# Substitutions in a minibinder designed against a DUF952 domain-containing protein

Target, a DUF952 domain-containing protein from Bacillales: MQDSIIYCMVPKTYWEKWMDKDHYLPRDYEQEGFIHATKGDELLEKVANRVYAQFDEELYVLVVDETKTTSEVKYEAAKDGLLYPHIYGPLNQEAIVDIKQMNRIDGQWRLGTSIR

Starting minibinder, 82 residues: DEKELFNYIVKNILKLTPEEFDELIDELLDLLGIKDPEEKKKFRKFFRDIQKELEEDYNSGMTESEVRFKFINVVYSKLGLQ

Predicted starting complex, target first:
């Protein structure tokens, strides 16, 4: 795993609205002012099973190189005491170096393989 | 309009009583043109369960931002919002 890689989970159908644009903004950007991201495969799966537990559509993972983002990435503490990267502004397409699918295995989200 | 109402519900998701939440959901369904009584009843039950789940999630350590994020995605999936 590269040290600069962070993950943004996104519903497939929503990503399809943004994939041909020069940037990406999540559904909650207007409310939050930043894009949620997660560092590390294990934590990503924990967050998916926390936040997307009841989600029954296809779920993609934007694989982001934070050294290529044009918007600032800040690591901020959450209630669980862990630091999470937050992207303050639009996510430029050049920073998205891969897209992976999350798979539902035995009722649990697991990080899957590249869809590219 | 339904977008303003939805944003209000999201902003206040952890502050609304069950009664307040149910009333606002009924109003949202009306604004979305969901008029079939049996369909409305199913949505009301679904969202009742969702509010309870979100409160349990928050009490178990989920952040307010994560709660809002989860609610938004569930609603978009369930109601077909953009």
């Amino acid at each position: 795993m590269q040290d600069s890689i962070i993950y943004c989970m996104v519903p497939k159908t929503y990503w399809e609205k943004w994939m041909d644009k020069d940037h990406y903004l999540p559904r909650d950007y207007e409310q939050e002012g930043f894009i949620h991201a997660t560092k590390g495969d294990e934590l990503l799966e924990k967050v998916a099973n926390r936040v997307y537990a009841q989600f029954d559509e296809e779920l993609y993972v934007l694989v982001v190189d934070e050294t290529k983002t044009t918007s600032e990435v800040k690591y901020e503490a959450a209630k669980d005491g862990l630091l999470y990267p937050h992207i303050y502004g639009p996510l430029n397409q050049e920073a998205i170096v891969d897209i992976k699918q999350m798979n539902r295995i035995d009722g649990q989200w697991r990080l899957g393989t590249s869809i590219r | 309009d339904e977008k303003e109402l939805f944003n209000y519900i999201v902003k206040n998701i952890l502050k609304l009583t069950p009664e307040e939440f149910d009333e606002l959901i009924d109003e949202l369904l009306d604004l979305l043109g969901i008029k079939d009584p049996e369909e409305k009843k199913k949505f009301r039950k679904f969202f009742r369960d969702i509010q309870k789940e979100l409160e349990e999630d928050y009490n178990s350590g989920m952040t307010e931002s994560e709660v809002r994020f989860k609610f938004i995605n569930v609603v978009y999936s369930k109601l077909g919002l953009q």

In the starting model, helix 4 of the binder lay across a site comprising target R27, D28, E32, H36, R50, V51, Y52, F55 and E57. At the edges, binder helix 1 reached target Q31, helix 3 met Q54, and the loop before helix 4 touched R50, A78 and K79.

All structures and binding effects described here were computed, and none was measured. Each design was made from the best design so far, the incumbent, and compared with it.

## Helix 4 and the C-terminus

Design 1 carried R68->N in helix 4, where the arginine formed a salt bridge with target E32. It was predicted to bind less avidly than the incumbent. No reliable binding mode emerged, but asparagine is short and neutral and could not have reproduced the ion pair.

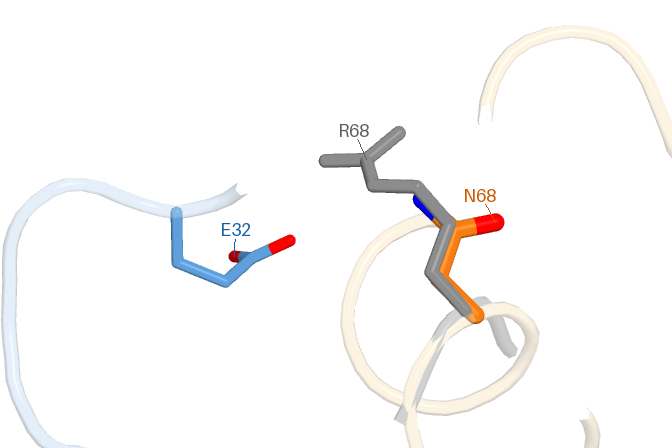
R68->N near target E32, with the old side chain in gray, the new one in orange and target residues in blue. Only one of the repeated predictions is pictured each time, with dashes for its possible hydrogen bonds; the text counts only contacts that most of the models share.

Design 2 introduced S77->N, replacing a helix 4 serine that lay against target F55 and hydrogen-bonded to E57. In the predictions, it performed like the incumbent and was not retained. Its placement was uncertain, so whether asparagine took over the hydrogen bond remained unknown.

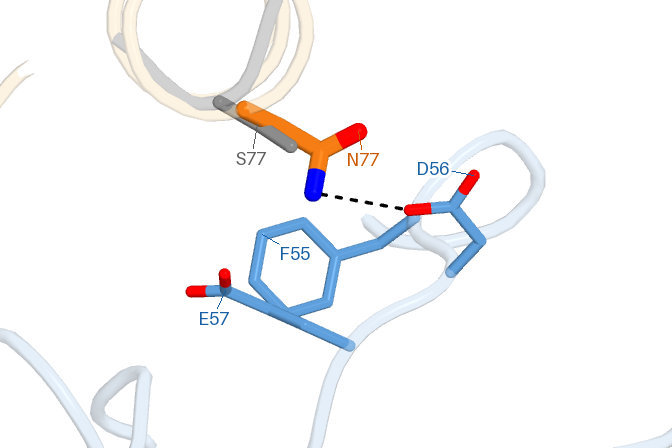
S77->N with target F55, D56 and E57.

Design 3 combined Y76->Q with Q82->W. The helix 4 tyrosine rested on target R27, while the terminal glutamine only grazed K17. As modelled, the pair appeared to impair binding. The complex was poorly defined, and although removing an aromatic ring from beside an arginine may have been costly, neither substitution was tested alone.

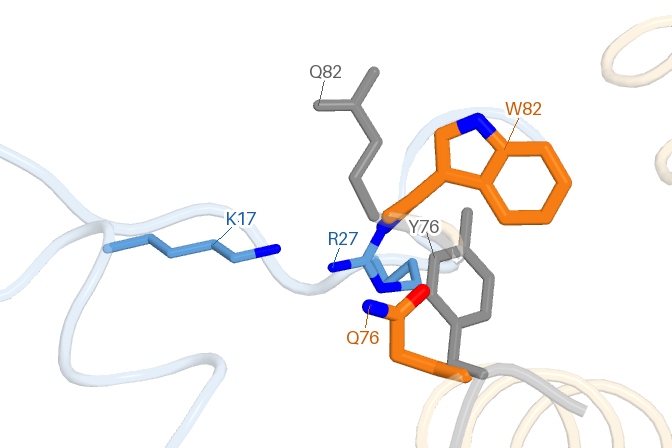
Y76->Q and Q82->W with target R27 and K17.

Design 4 made R68->Y, at the arginine paired with target E32. Its predicted binding outlook was negative, and no dependable pose was found. Tyrosine has length and a hydrogen-bond donor but no positive charge, suggesting that those features alone did not satisfy the glutamate.

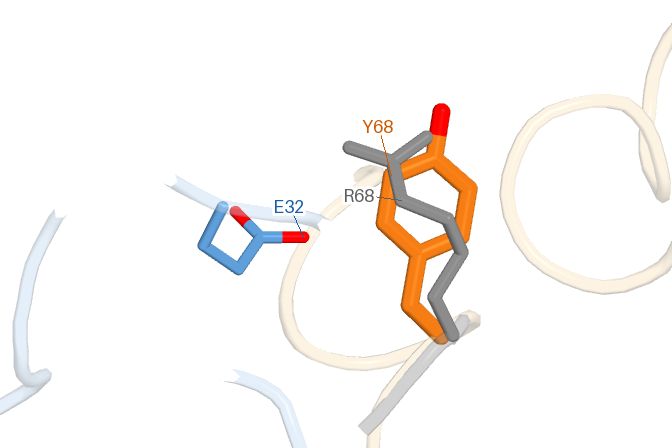
R68->Y beside target E32.

Design 5 paired K70->A with N73->F in helix 4. The lysine lay against target V51, and the asparagine hydrogen-bonded to R27 and touched Y52. The variant was expected to bind less avidly than the incumbent and could not be placed with confidence. Phenylalanine cannot supply the asparagine's hydrogen bond, but the two effects were not separable.

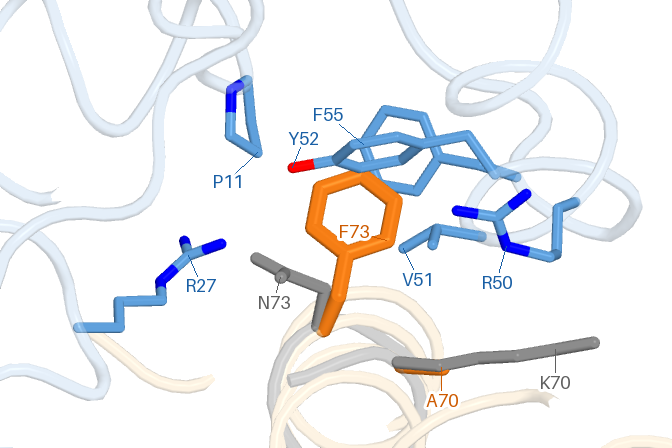
K70->A and N73->F, superposed on the earlier design's pose, with target R27, R50, V51 and Y52.

## Helix 3 and the central face of helix 4

Design 6 introduced I50->F in binder helix 3, where the isoleucine had no persistent contact with the target. It was predicted to outperform the incumbent and replaced it. The phenylalanine packed against target Q54, as did binder V74, and binder Q82 gained a hydrogen bond to target K17. The larger ring probably spanned a gap that isoleucine had left open.

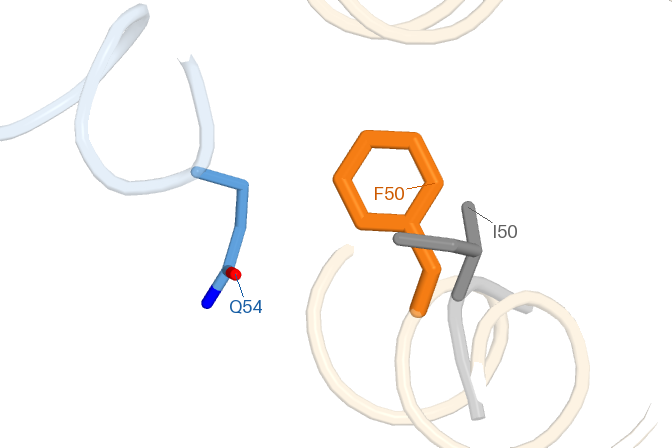
I50->F next to target Q54.

Design 7 carried N73->E, at the asparagine that hydrogen-bonded to target R27 and touched Y52. Modelling indicated enhanced binding, and the substitution was carried forward. The glutamate formed a salt bridge with R27, hydrogen-bonded to Y52 and packed against both Y52 and P11. Elsewhere, the backbone of binder Y58 gained a hydrogen bond to target K79, while binder S65 lost its bond to E32. A longer, negatively charged side chain appeared to complement the target arginine better than a neutral amide had.

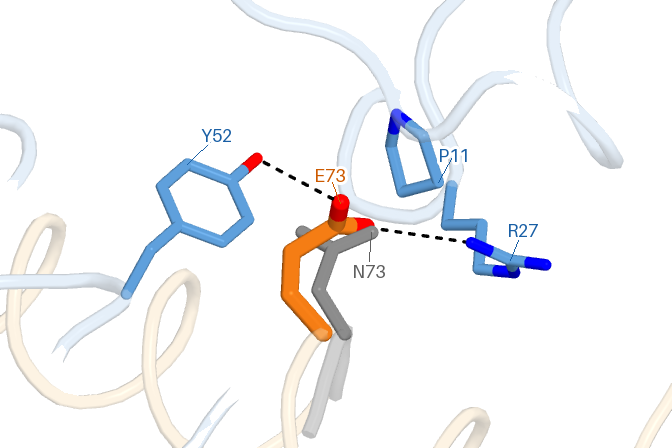
N73->E among target P11, R27 and Y52.

Design 8 made K70->T. In the incumbent, this lysine packed against target R50 and V51 and hydrogen-bonded to the R50 backbone. The computed outlook for binding was strongly negative. Threonine kept the contact with V51 but no longer reached R50. Its β-branched side chain is also poorly suited to a helix, which may have compounded the loss.

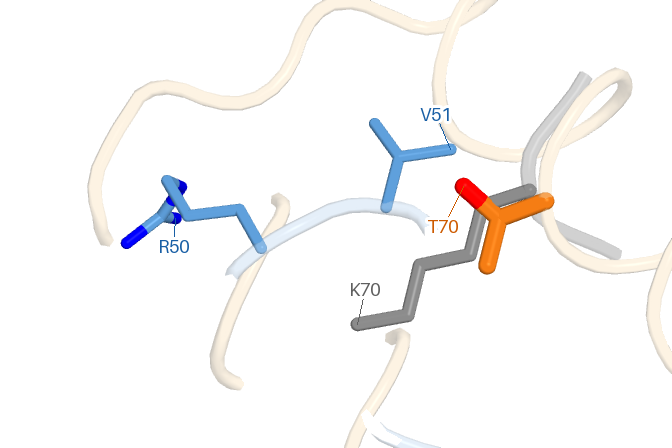
K70->T with target R50 and V51.

Design 9 applied R68->Y to the current incumbent, in which the arginine touched target Q31 as well as pairing with E32. The variant was predicted to bind far less avidly, and its position on the target was unresolved. The changes elsewhere in the binder had apparently not relieved the need for this salt bridge.

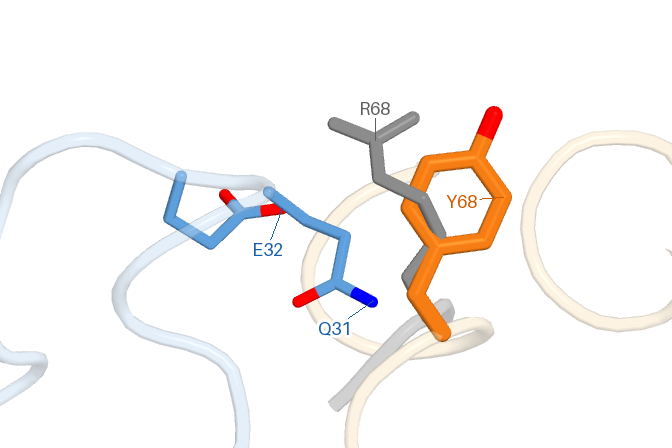
R68->Y with target Q31 and E32.

Design 10 introduced K70->N, at the lysine that contacted target R50 and V51. It underperformed the incumbent by a wide margin in the predictions and yielded no trustworthy pose. Like threonine, asparagine is shorter than lysine and a weak helix former, so lost reach, a less stable helix or both could have been responsible.

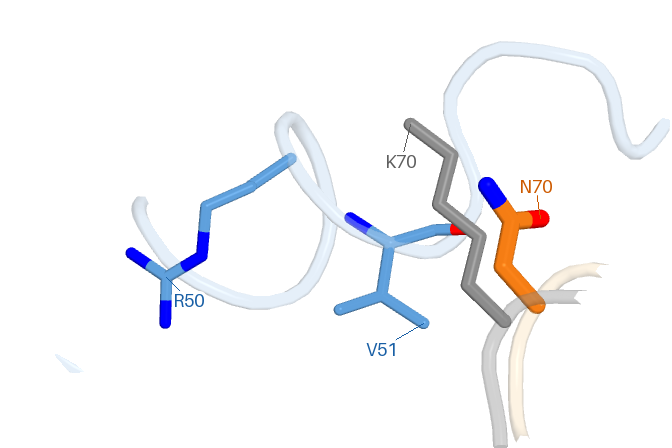
K70->N near target R50 and V51.

## The loop before helix 4 and its flanking helices

Design 11 carried T63->D in the binder loop, where the threonine rested against target A78. It was modelled as enhancing binding and became the incumbent. The aspartate kept that contact, packed against target K79 and hydrogen-bonded to its backbone, while binder E66 gained contact with target V51. A carboxylate is a good acceptor for a backbone NH, and the lysine's positive charge may also have favored it, although no salt bridge was seen.

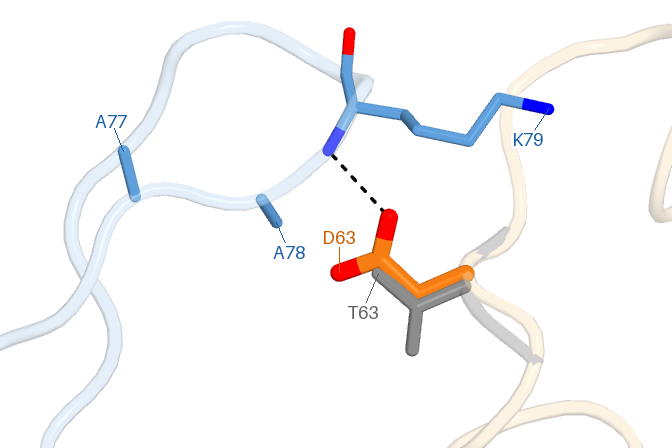
T63->D beside target A78 and K79.

Design 12 made R68->P, again at the partner of target E32. The predicted binding outlook was sharply negative, with no well-defined complex. Proline removes the charge and lacks the backbone NH used in helical hydrogen bonding, so it may also have distorted helix 4.

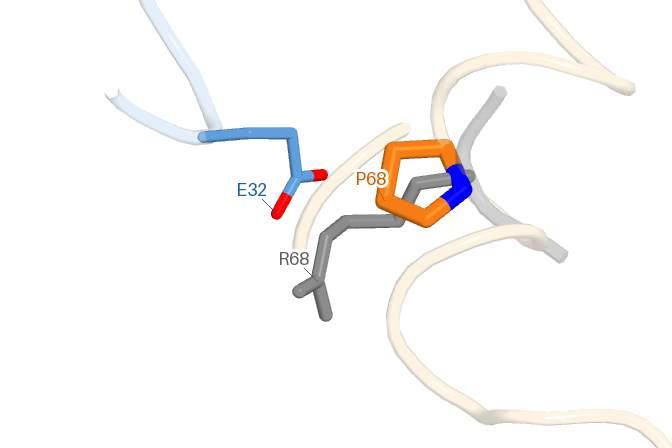
R68->P, superposed on the earlier design's pose, with target E32.

Design 13 combined Y58->W with R68->P. The helix 3 tyrosine lay against target K79 and hydrogen-bonded to it through its own backbone, and the arginine paired with E32. The variant was expected to bind far less avidly than the incumbent and lacked a reliable pose. Proline alone had produced a large predicted loss, so little could be inferred about tryptophan.

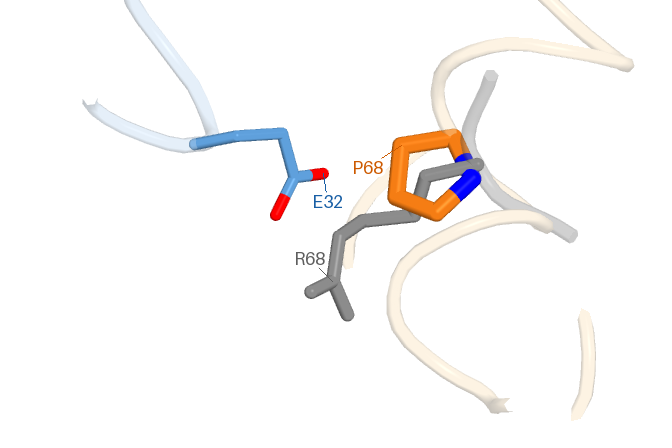
R68->P in the double variant, superposed on the earlier design's pose, with target E32.

Design 14 paired Y58->F with S77->T. The tyrosine contacted target K79, and the serine touched F55 and hydrogen-bonded to E57. The binder bearing both was predicted to fall far short of the incumbent. Phenylalanine preserved the K79 interactions. Threonine packed against F55 and E57 without the hydrogen bond, and binder V74 lost contact with target Q54. These changes pointed tentatively to position 77, but an effect of the missing tyrosine hydroxyl could not be excluded.

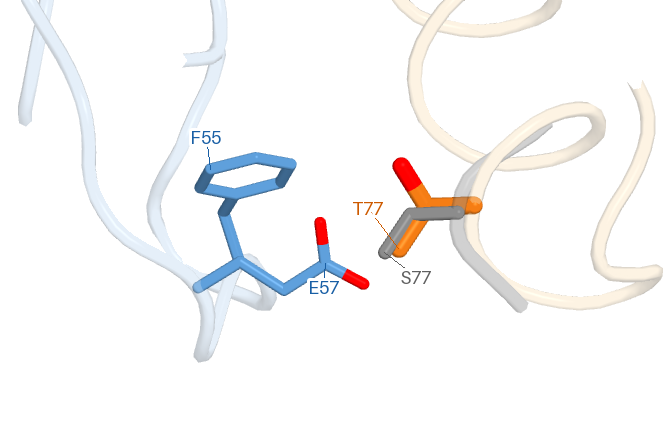
S77->T with target F55 and E57.

## Helix 4 opposite target D28 and V51

Design 15 introduced F69->T, replacing a ring that packed against target D28, H36, V51 and Y52. In the model, binding appeared unaffected, and the incumbent was kept. Threonine hydrogen-bonded to D28 and still touched V51, while binder E73 packed against target R27 but lost its hydrogen bond to Y52. The new polar interaction may have offset the reduced packing.

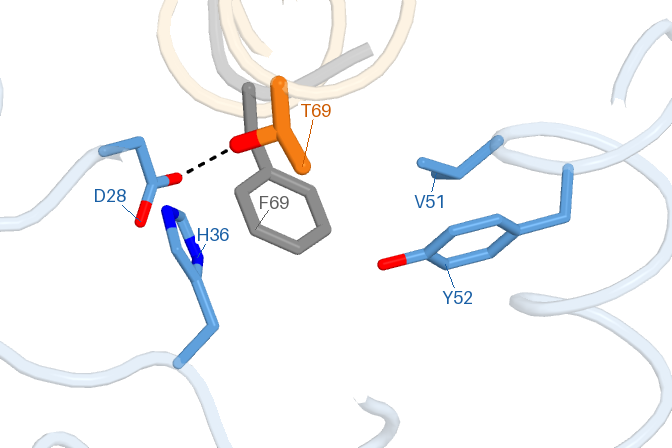
F69->T among target D28, H36, V51 and Y52.

Design 16 combined F69->T with K70->A. The phenylalanine contacted target D28, H36, V51 and Y52, and the lysine touched R50 and V51 and hydrogen-bonded to the R50 backbone. The predicted binding outlook was positive, and both substitutions were kept. T69 hydrogen-bonded to D28 and packed against D28 and V51. Binder A70 and M62 also met V51, and E73 changed as in design 15.

Because F69->T alone had been neutral, the gain could be assigned to K70->A in this background. The lysine's hydrogen bond was therefore dispensable here. Unlike threonine and asparagine, alanine strongly favors a helix, and its small size, together with the smaller neighbor, may have let helix 4 settle against V51.

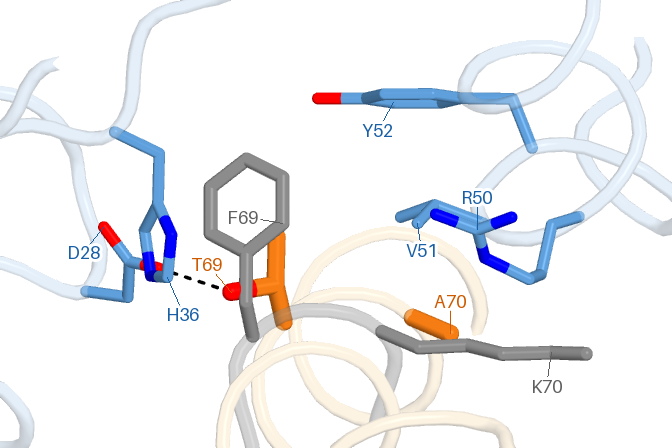
F69->T and K70->A with target D28, H36, R50, V51 and Y52.

## The complex and the preferences of the site

Design 16 was the best overall, carrying I50->F, T63->D, F69->T, K70->A and N73->E. Its interface was modelled with confidence, and its predicted binding was far better than that of the starting design.

Final sequence: DEKELFNYIVKNILKLTPEEFDELIDELLDLLGIKDPEEKKKFRKFFRDFQKELEEDYNSGMDESEVRTAFIEVVYSKLGLQ

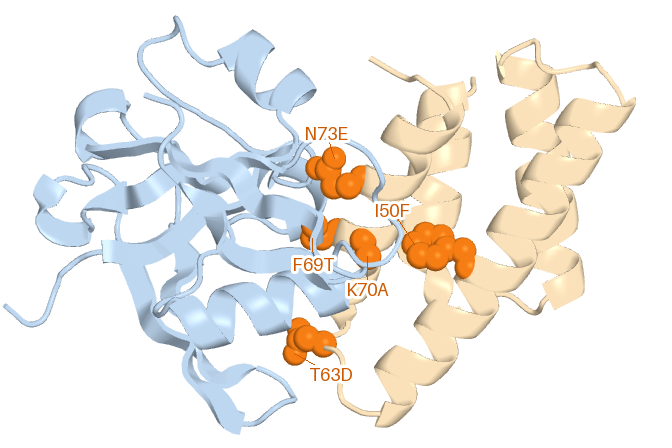
The final complex, with the target in pale blue, the binder in pale orange and side chains that differ from the start as orange spheres.

The predictions favored a binder whose helix 4 matched the target's charges, with arginine at 68 facing target E32 and glutamate at 73 facing R27. Binder E66 also paired with target R50, although that position was never varied. Near target D28 and V51, the preferred combination was a small hydrogen-bond donor, threonine, at 69 and alanine at 70. At the edges, the models favored an aromatic ring at binder position 50 against target Q54 and aspartate at 63 against the K79 backbone. Binder Y58, Y76 and S77 were retained against target K79, R27 and E57, respectively, with less certain evidence that each was needed.

The predictions disfavored asparagine, tyrosine or proline in place of binder R68, and threonine or asparagine at position 70, at least beside F69. Phenylalanine at 73, glutamine at 76, threonine at 77, tryptophan at 82 and phenylalanine or tryptophan at 58 occurred only in unfavorable pairs, and so warranted caution without being individually ruled out.